Design review: a nanobody against an aldo/keto reductase from Lactobacillaceae

The residue that defines this site is D50, an acidic loop residue of the target with Y51 beside it. Much of the nanobody converges there. In the starting design, the binder's K96 and R103 form salt bridges with D50, its Y52 hydrogen-bonds to the D50 backbone, and H32, T33 and F98 all lie against it. Around this center, the binder's V58 covers D41 and I45 on a target helix, N54 sits on A77, and the backbone of G101 hydrogen-bonds to E20.

The target is an aldo/keto reductase, or possibly one domain of it. All the structures and outcomes below come from a prediction model, and nobody has measured any of them. Binder residues are numbered sequentially along the chain shown, not by an antibody scheme.

Target sequence: MALEHAEVGNAINKSGIKREDIFLTTKAQTSGYRETKKGIDESLIRAQQDYFDLMIIHWPMSDSLGTYQALEEAYQAGKLRSIGLSNFNHDQVNEIMNNFDTKPVVDQIETSVFKQQKKMHKYLIENNIVHESWSPLGEG

Starting nanobody, the first current lead: EVQLVESGGGLVQAGESLRLSCAASGSTSGIHTMGWYRQPPGKQREGVAAIYRNGSTVYAESVKGRFAISKANAKNTVYLQMNSLRPEDTAVYYCKVFVRGERYWGQGTQVTVSS

This is the structural model for those sequences.
Amino acid sequence: MALEHAEVGNAINKSGIKREDIFLTTKAQTSGYRETKKGIDESLIRAQQDYFDLMIIHWPMSDSLGTYQALEEAYQAGKLRSIGLSNFNHDQVNEIMNNFDTKPVVDQIETSVFKQQKKMHKYLIENNIVHESWSPLGEG
Amino acid sequence: EVQLVESGGGLVQAGESLRLSCAASGSTSGIHTMGWYRQPPGKQREGVAAIYRNGSTVYAESVKGRFAISKANAKNTVYLQMNSLRPEDTAVYYCKVFVRGERYWGQGTQVTVSS
Repeated sequence: MALEHAEVGNAINKSGIKREDIFLTTKAQTSGYRETKKGIDESLIRAQQDYFDLMIIHWPMSDSLGTYQALEEAYQAGKLRSIGLSNFNHDQVNEIMNNFDTKPVVDQIETSVFKQQKKMHKYLIENNIVHESWSPLGEG
Repeated sequence: EVQLVESGGGLVQAGESLRLSCAASGSTSGIHTMGWYRQPPGKQREGVAAIYRNGSTVYAESVKGRFAISKANAKNTVYLQMNSLRPEDTAVYYCKVFVRGERYWGQGTQVTVSS
């Protein structure tokens, strides 16, 4: 993770492309307010960037409300331009929606061969949250 | 166009303090971030600290608790208070301002910390 951020940052800074024309996404893998606040700051420093366009909470964990609070504060500060979720189910997304004014823009959810996500997809669309599907076997 | 004027570098012994300052002039309305990067000898430039419009800050882990960034909005000036300096803090320090999608850099000021 640390080397990936530094390599991406170096590439962006050498590219000659205006930062506003680049959409930079990263993931938060911490849980709780303090650890997530620290992780966001460390990611900005390693990436040598003033902001991320999107930061996604990688997994729901023991303190997702604390995690989201840190992301919302970072959004308000200008450190993030948008917040996303990954692997949050309906109840977990609803808990976020009930406790925070800043809505997530995406929820990335694993889709298995035997599992349909239509109810979740409808819920996300009704709340203007983009549904992105991913597969553990999806390569390249 | 934004112009940056840095000051405050120098040679100090480990454990001492320095204060860097950087004044921004020109088209400075709408500044998103002001901050400091450094380039240690033989290494790539790395971020040290930044301060956002609302006063929120960010610090590299290696300087957290020792360095403090602040700003004077009326003067478009950012400061870096560097306490408990260590030889590994030796670097050229660059002021940076990010505004309207563009980065502006100072000329750099040398900070050398002897053991």

1. The mutation is S56D, in CDR2. The mutant's predicted affinity for the target decreases, so the starting design stays the current lead. S56 makes only marginal contact with the target's A77 and K79, and the model gives no reliable placement for D56. The contacts do not explain the loss: an acid near K79 might, on charge alone, be expected to help.

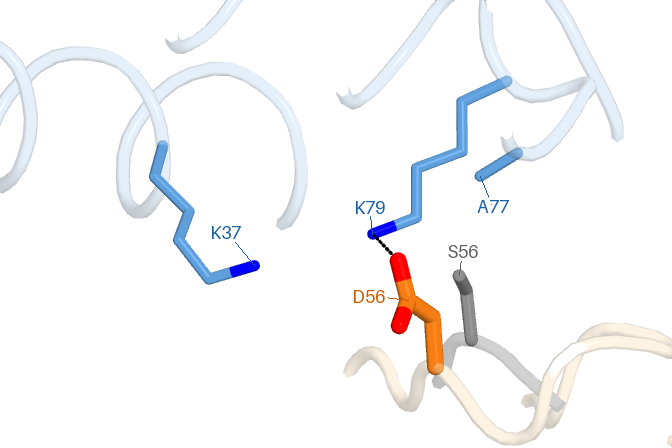
S56D in close-up, old side chain gray and new one orange, with the target's K37, A77 and K79 in blue. In every panel, a dashed line is a polar contact in that particular model; the discussion ignores those that don't recur across predictions.

2. The mutation is T33Y, in CDR1. For binding to the target, it is predicted to be very harmful, and the current lead is unchanged. T33 is a small side chain resting against the target's D50. The mutant's complex is not predicted with confidence, so no new contacts can be read. The likely problem is size, since tyrosine is much bulkier than threonine.

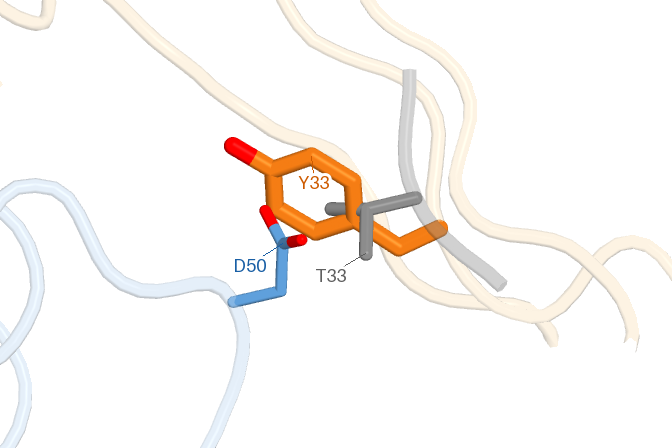
T33Y in close-up, with the target's D50.

3. The mutant combines N54H in CDR2 with F98L in CDR3. The predicted verdict is strongly detrimental, and the current lead stands. N54 sits on the target's A77, while F98 covers R19, D50 and Y51. Neither replacement has a trustworthy position in the model. Leucine gives up the aromatic ring of F98, which may matter, but the two mutations come together and the loss cannot be assigned to either.

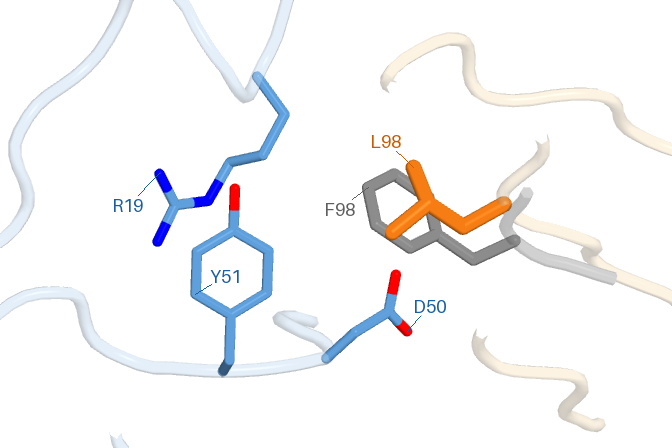
F98L in close-up, with the target's R19, D50 and Y51.

4. The mutation is T33A, back in CDR1. The mutant is predicted to be a large regression from the current lead, which is kept. The residue replaced is again the one against the target's D50, and again the model does not settle on a dependable complex. Alanine is small, so bulk is not the issue here. The missing hydroxyl is a plausible reason, as it leaves nothing polar on the side chain beside an acid.

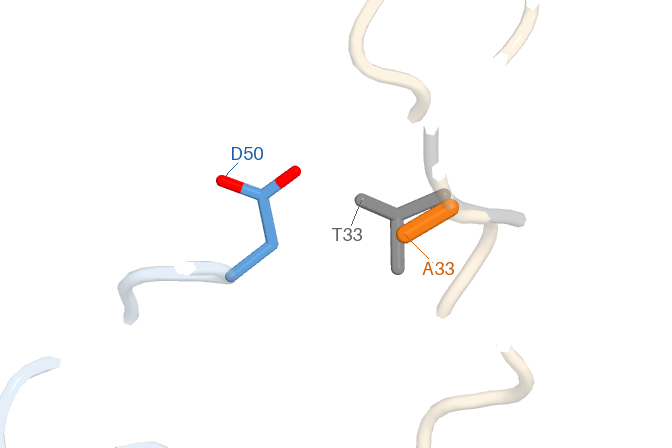
T33A in close-up, with the target's D50.

5. The mutation is Y52Q, in CDR2. Versus the current lead, the mutant is predicted to bind far worse, and it is not carried forward. Y52 does several jobs: its side chain hydrogen-bonds to the backbone of the target's D50 and lies over D50, G78 and K79. Where Q52 would go is unclear from the prediction. Glutamine is polar but has no aromatic ring, which probably costs it the broad contact.

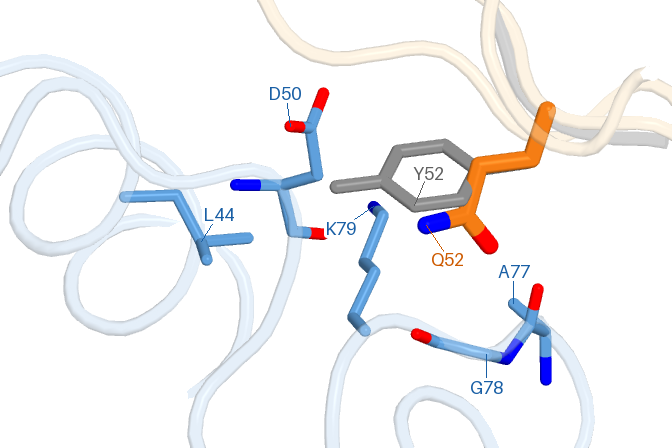
Y52Q in close-up, laid onto the earlier design's pose, with the target's L44, D50, A77, G78 and K79.

6. The mutant combines Y52I and N54A, both in CDR2. Its predicted affinity for the target drops sharply, and the current lead remains the starting design. Y52 brings the contacts just described, and N54 sits on the target's A77. No reliable interface is predicted for the pair. Isoleucine has neither ring nor hydroxyl, a likely handicap at position 52, though this mutant alone cannot show how much N54A contributes.

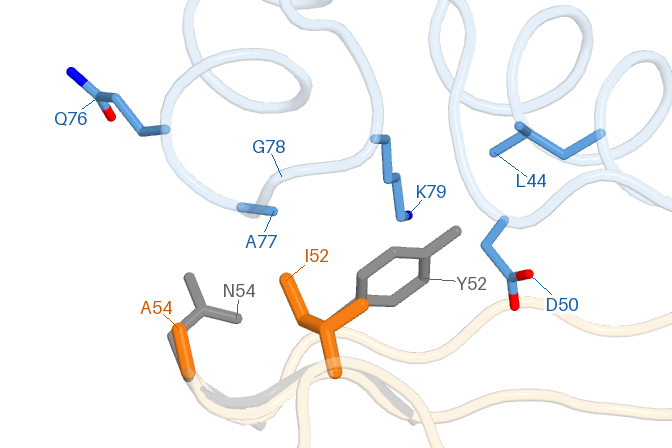
Y52I and N54A in close-up, laid onto the earlier design's pose, with the target's L44, D50, Q76, A77, G78 and K79.

7. The mutation is Y52M, on its own. For binding to the target, it is predicted to be very harmful, and the current lead does not change. The same tyrosine contacts with D50, G78 and K79 of the target are at stake, and the model offers no firm view of what M52 does instead. Methionine is long and greasy but cannot hydrogen-bond through a hydroxyl or present a flat ring, which fits the loss.

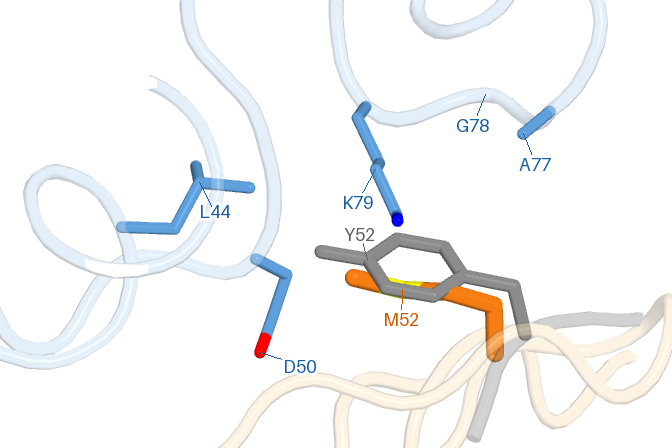
Y52M in close-up, with the target's L44, D50, A77, G78 and K79.

8. The mutation is G101L, in CDR3. The predicted verdict is strongly detrimental, and the mutant is set aside. G101 has no side chain; it contributes a hydrogen bond from its backbone to the target's E20. With leucine there, the predicted complex is too uncertain to interpret. A plausible reason is that a bulky side chain does not fit where the loop backbone comes this close to the target.

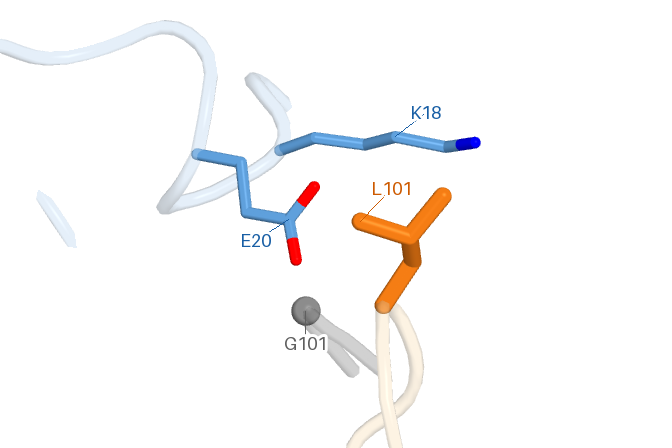
G101L in close-up, laid onto the earlier design's pose, with the target's K18 and E20.

9. The mutation is G101H, at the same CDR3 position. The mutant is predicted to be a large regression from the current lead, which is retained. The backbone hydrogen bond to the target's E20 is again the contact at risk, and again the prediction is too unsure to show its fate. Histidine is polar where leucine is not, yet it fares no better in kind, so added size remains the simplest inference.

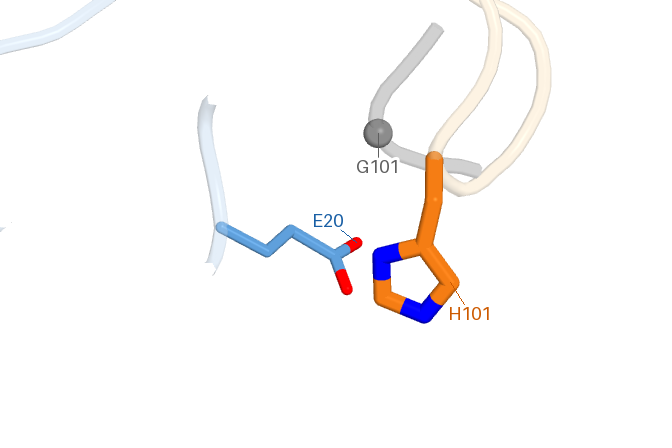
G101H in close-up, laid onto the earlier design's pose, with the target's E20.

10. The mutation is Y59R, at the end of CDR2. Versus the current lead, the mutant is predicted to bind better, and it becomes the new current lead. The contacts offer little explanation. Y59 only grazes the target's I45, and R59 does the same. The gain is therefore best recorded as a predicted effect without a visible cause at the interface.

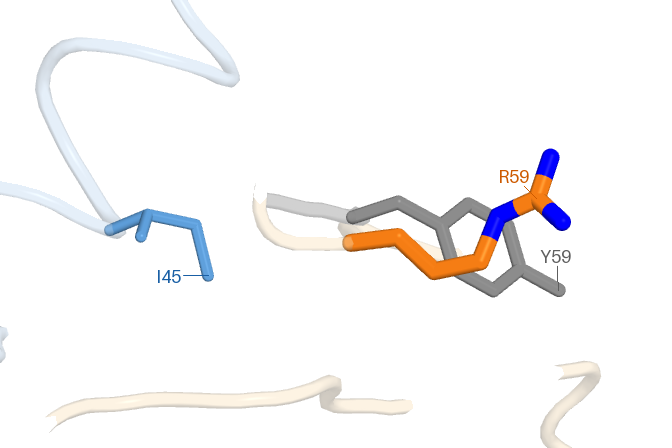
Y59R in close-up, with the target's I45.

11. The mutant combines T28I in CDR1 with F98E in CDR3. Its predicted affinity for the target increases, and it becomes the current lead. Position 28 has no steady contact with the target before or after. F98 covers R19, D50 and Y51, whereas E98 puts a negative charge near D50, itself negative. H32 also loses its contact with D50, and R103 its salt bridge there. These changes would suggest a weaker interface, so the gain is unexplained, and neither mutation can be credited alone.

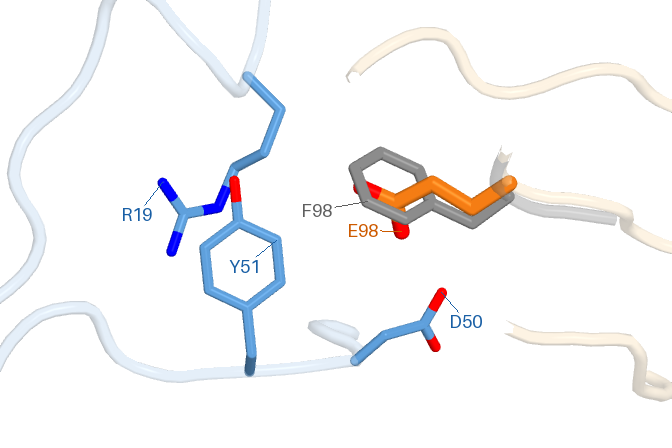
F98E in close-up, with the target's R19, D50 and Y51.

12. The mutation is T33S, in CDR1. For binding to the target, it is predicted to be beneficial, and the mutant becomes the current lead. In the previous lead, T33 both hydrogen-bonds to the target's D50 and lies against it; S33 keeps both contacts. Elsewhere, H32 regains its contact with D50, G101 pairs backbone to backbone with E20, and R103 exchanges a hydrogen bond to N13 for one to the I17 backbone. Serine is probably suitable because it is small and retains the hydroxyl.

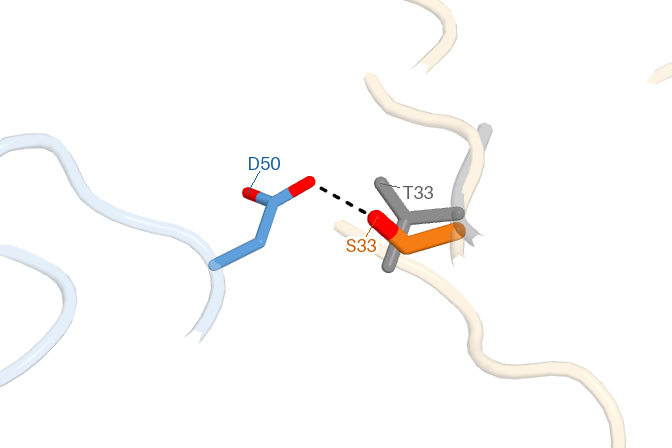
T33S in close-up, with the target's D50.

13. The mutation is H32R, in CDR1. The predicted verdict is strongly detrimental, and the current lead is kept. H32 lies against the target's D50 and Y51 and hydrogen-bonds to the G78 backbone. R32 keeps Y51 and the G78 hydrogen bond but loses its place against D50 and brings its positive charge close to the target's R81. That repulsion is a likely cost, and a new R103 hydrogen bond to N13 does not make up for it.

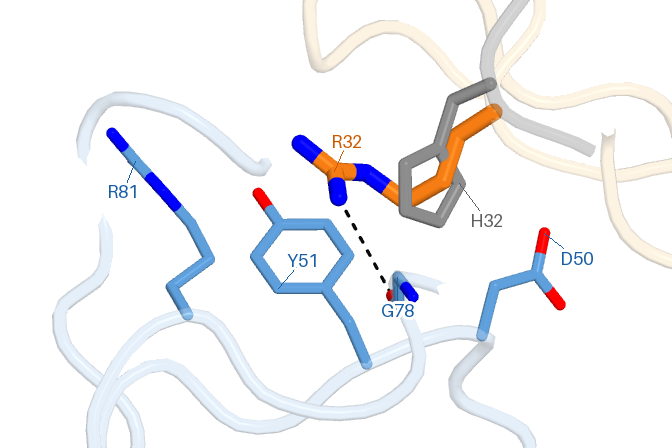
H32R in close-up, with the target's D50, Y51, G78 and R81.

14. The mutation is G101S, in CDR3. The mutant is predicted to be a regression from the current lead, which stays in place. S101 touches the target's E20 and hydrogen-bonds to Y51 and R81, but the backbone pairing with E20 is gone. K96 and R103 gain hydrogen bonds, to the Q48 backbone and N13, while E102 loses its salt bridge with K18, Y52 its contact with A77, and A60 its contact with I45. Even a small side chain here seems to cost more than its new polar contacts return.

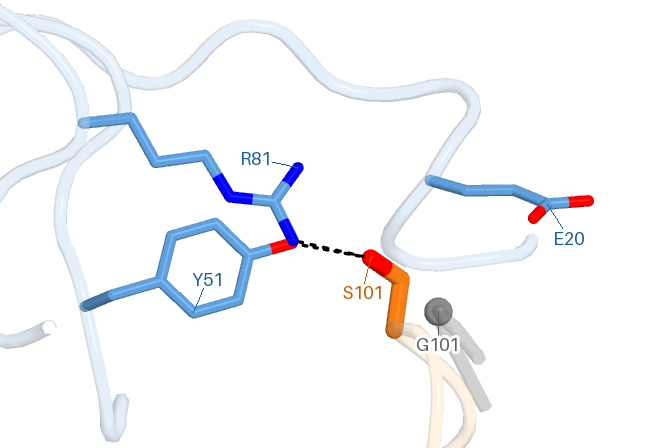
G101S in close-up, with the target's E20, Y51 and R81.

15. The mutation is Y52F, in CDR2. Versus the current lead, the mutant is predicted to bind far worse, and it is not adopted. F52 still lies over the target's D50, G78 and K79, but the hydrogen bond to the D50 backbone disappears, as does the contact with A77. Phenylalanine differs from tyrosine only by the hydroxyl, so the ring alone appears insufficient.

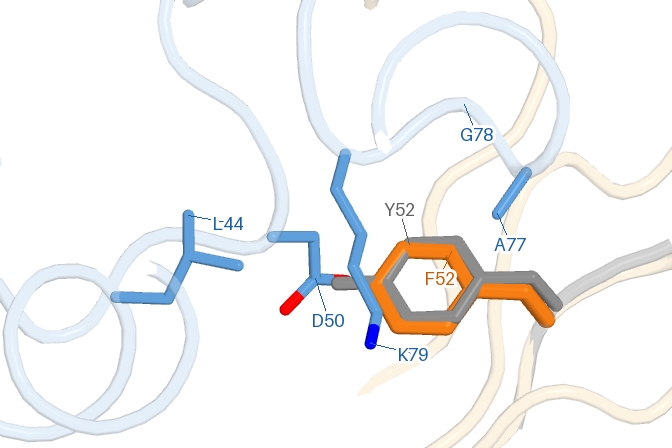
Y52F in close-up, with the target's L44, D50, A77, G78 and K79.

16. The mutant combines S29F in CDR1 with V58I in CDR2. Its predicted affinity for the target decreases, and the current lead holds. Position 29 has no steady target contact either way. V58 sits on the target's D41 and I45; I58 keeps both and adds L44 and K79. Meanwhile, Y52 loses A77 and A60 loses I45. The larger side chain may disturb its neighbors, but the paired mutations leave the cause open.

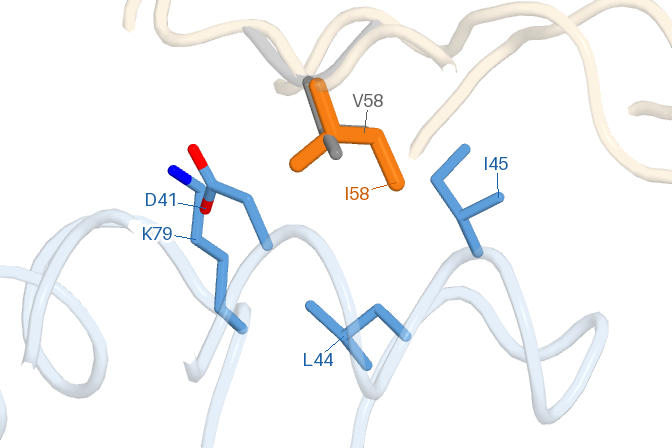
V58I in close-up, with the target's D41, L44, I45 and K79.

The best design overall is the T33S mutant, which also carries Y59R, T28I and F98E. It is predicted to be far better than the starting design, with a confidently modelled interface.

Final design: EVQLVESGGGLVQAGESLRLSCAASGSISGIHSMGWYRQPPGKQREGVAAIYRNGSTVRAESVKGRFAISKANAKNTVYLQMNSLRPEDTAVYYCKVEVRGERYWGQGTQVTVSS

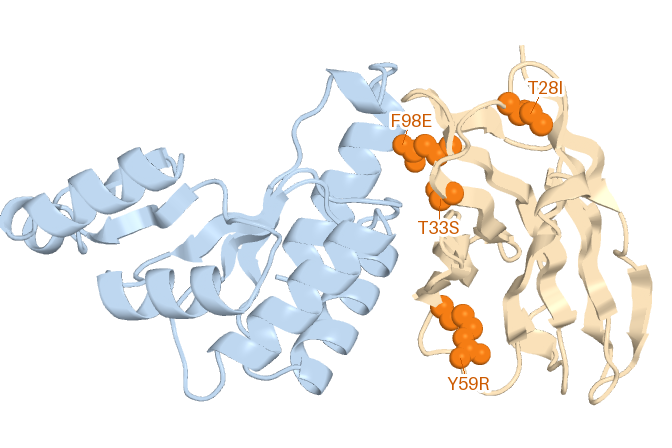
The whole final complex, target pale blue and binder pale orange, with the side chains that differ from the start as orange spheres.

What this target wants, as far as the predictions go, is a close polar fit around D50. At position 33 they favor a small side chain with a hydroxyl: serine over threonine, with alanine and tyrosine both poor. At position 52 they favor tyrosine, whose ring and hydroxyl both seem needed; phenylalanine, glutamine and methionine each fail alone. Position 101 is best left as glycine, since leucine, histidine and even serine lose ground. At position 32 histidine is preferred, and arginine is best avoided near the target's R81.

Other lessons are softer. Arginine at 59 and serine rather than aspartate at 56 are favored, without a clear reason in the contacts. Glutamate at 98 is supported only alongside T28I, and leucine there was tried only with N54H. Keeping N54 and V58 is the cautious choice, because both were changed only in pairs. K96, with its salt bridge to D50, and E102, with its salt bridge to K18, look worth preserving on charge grounds, but neither was varied.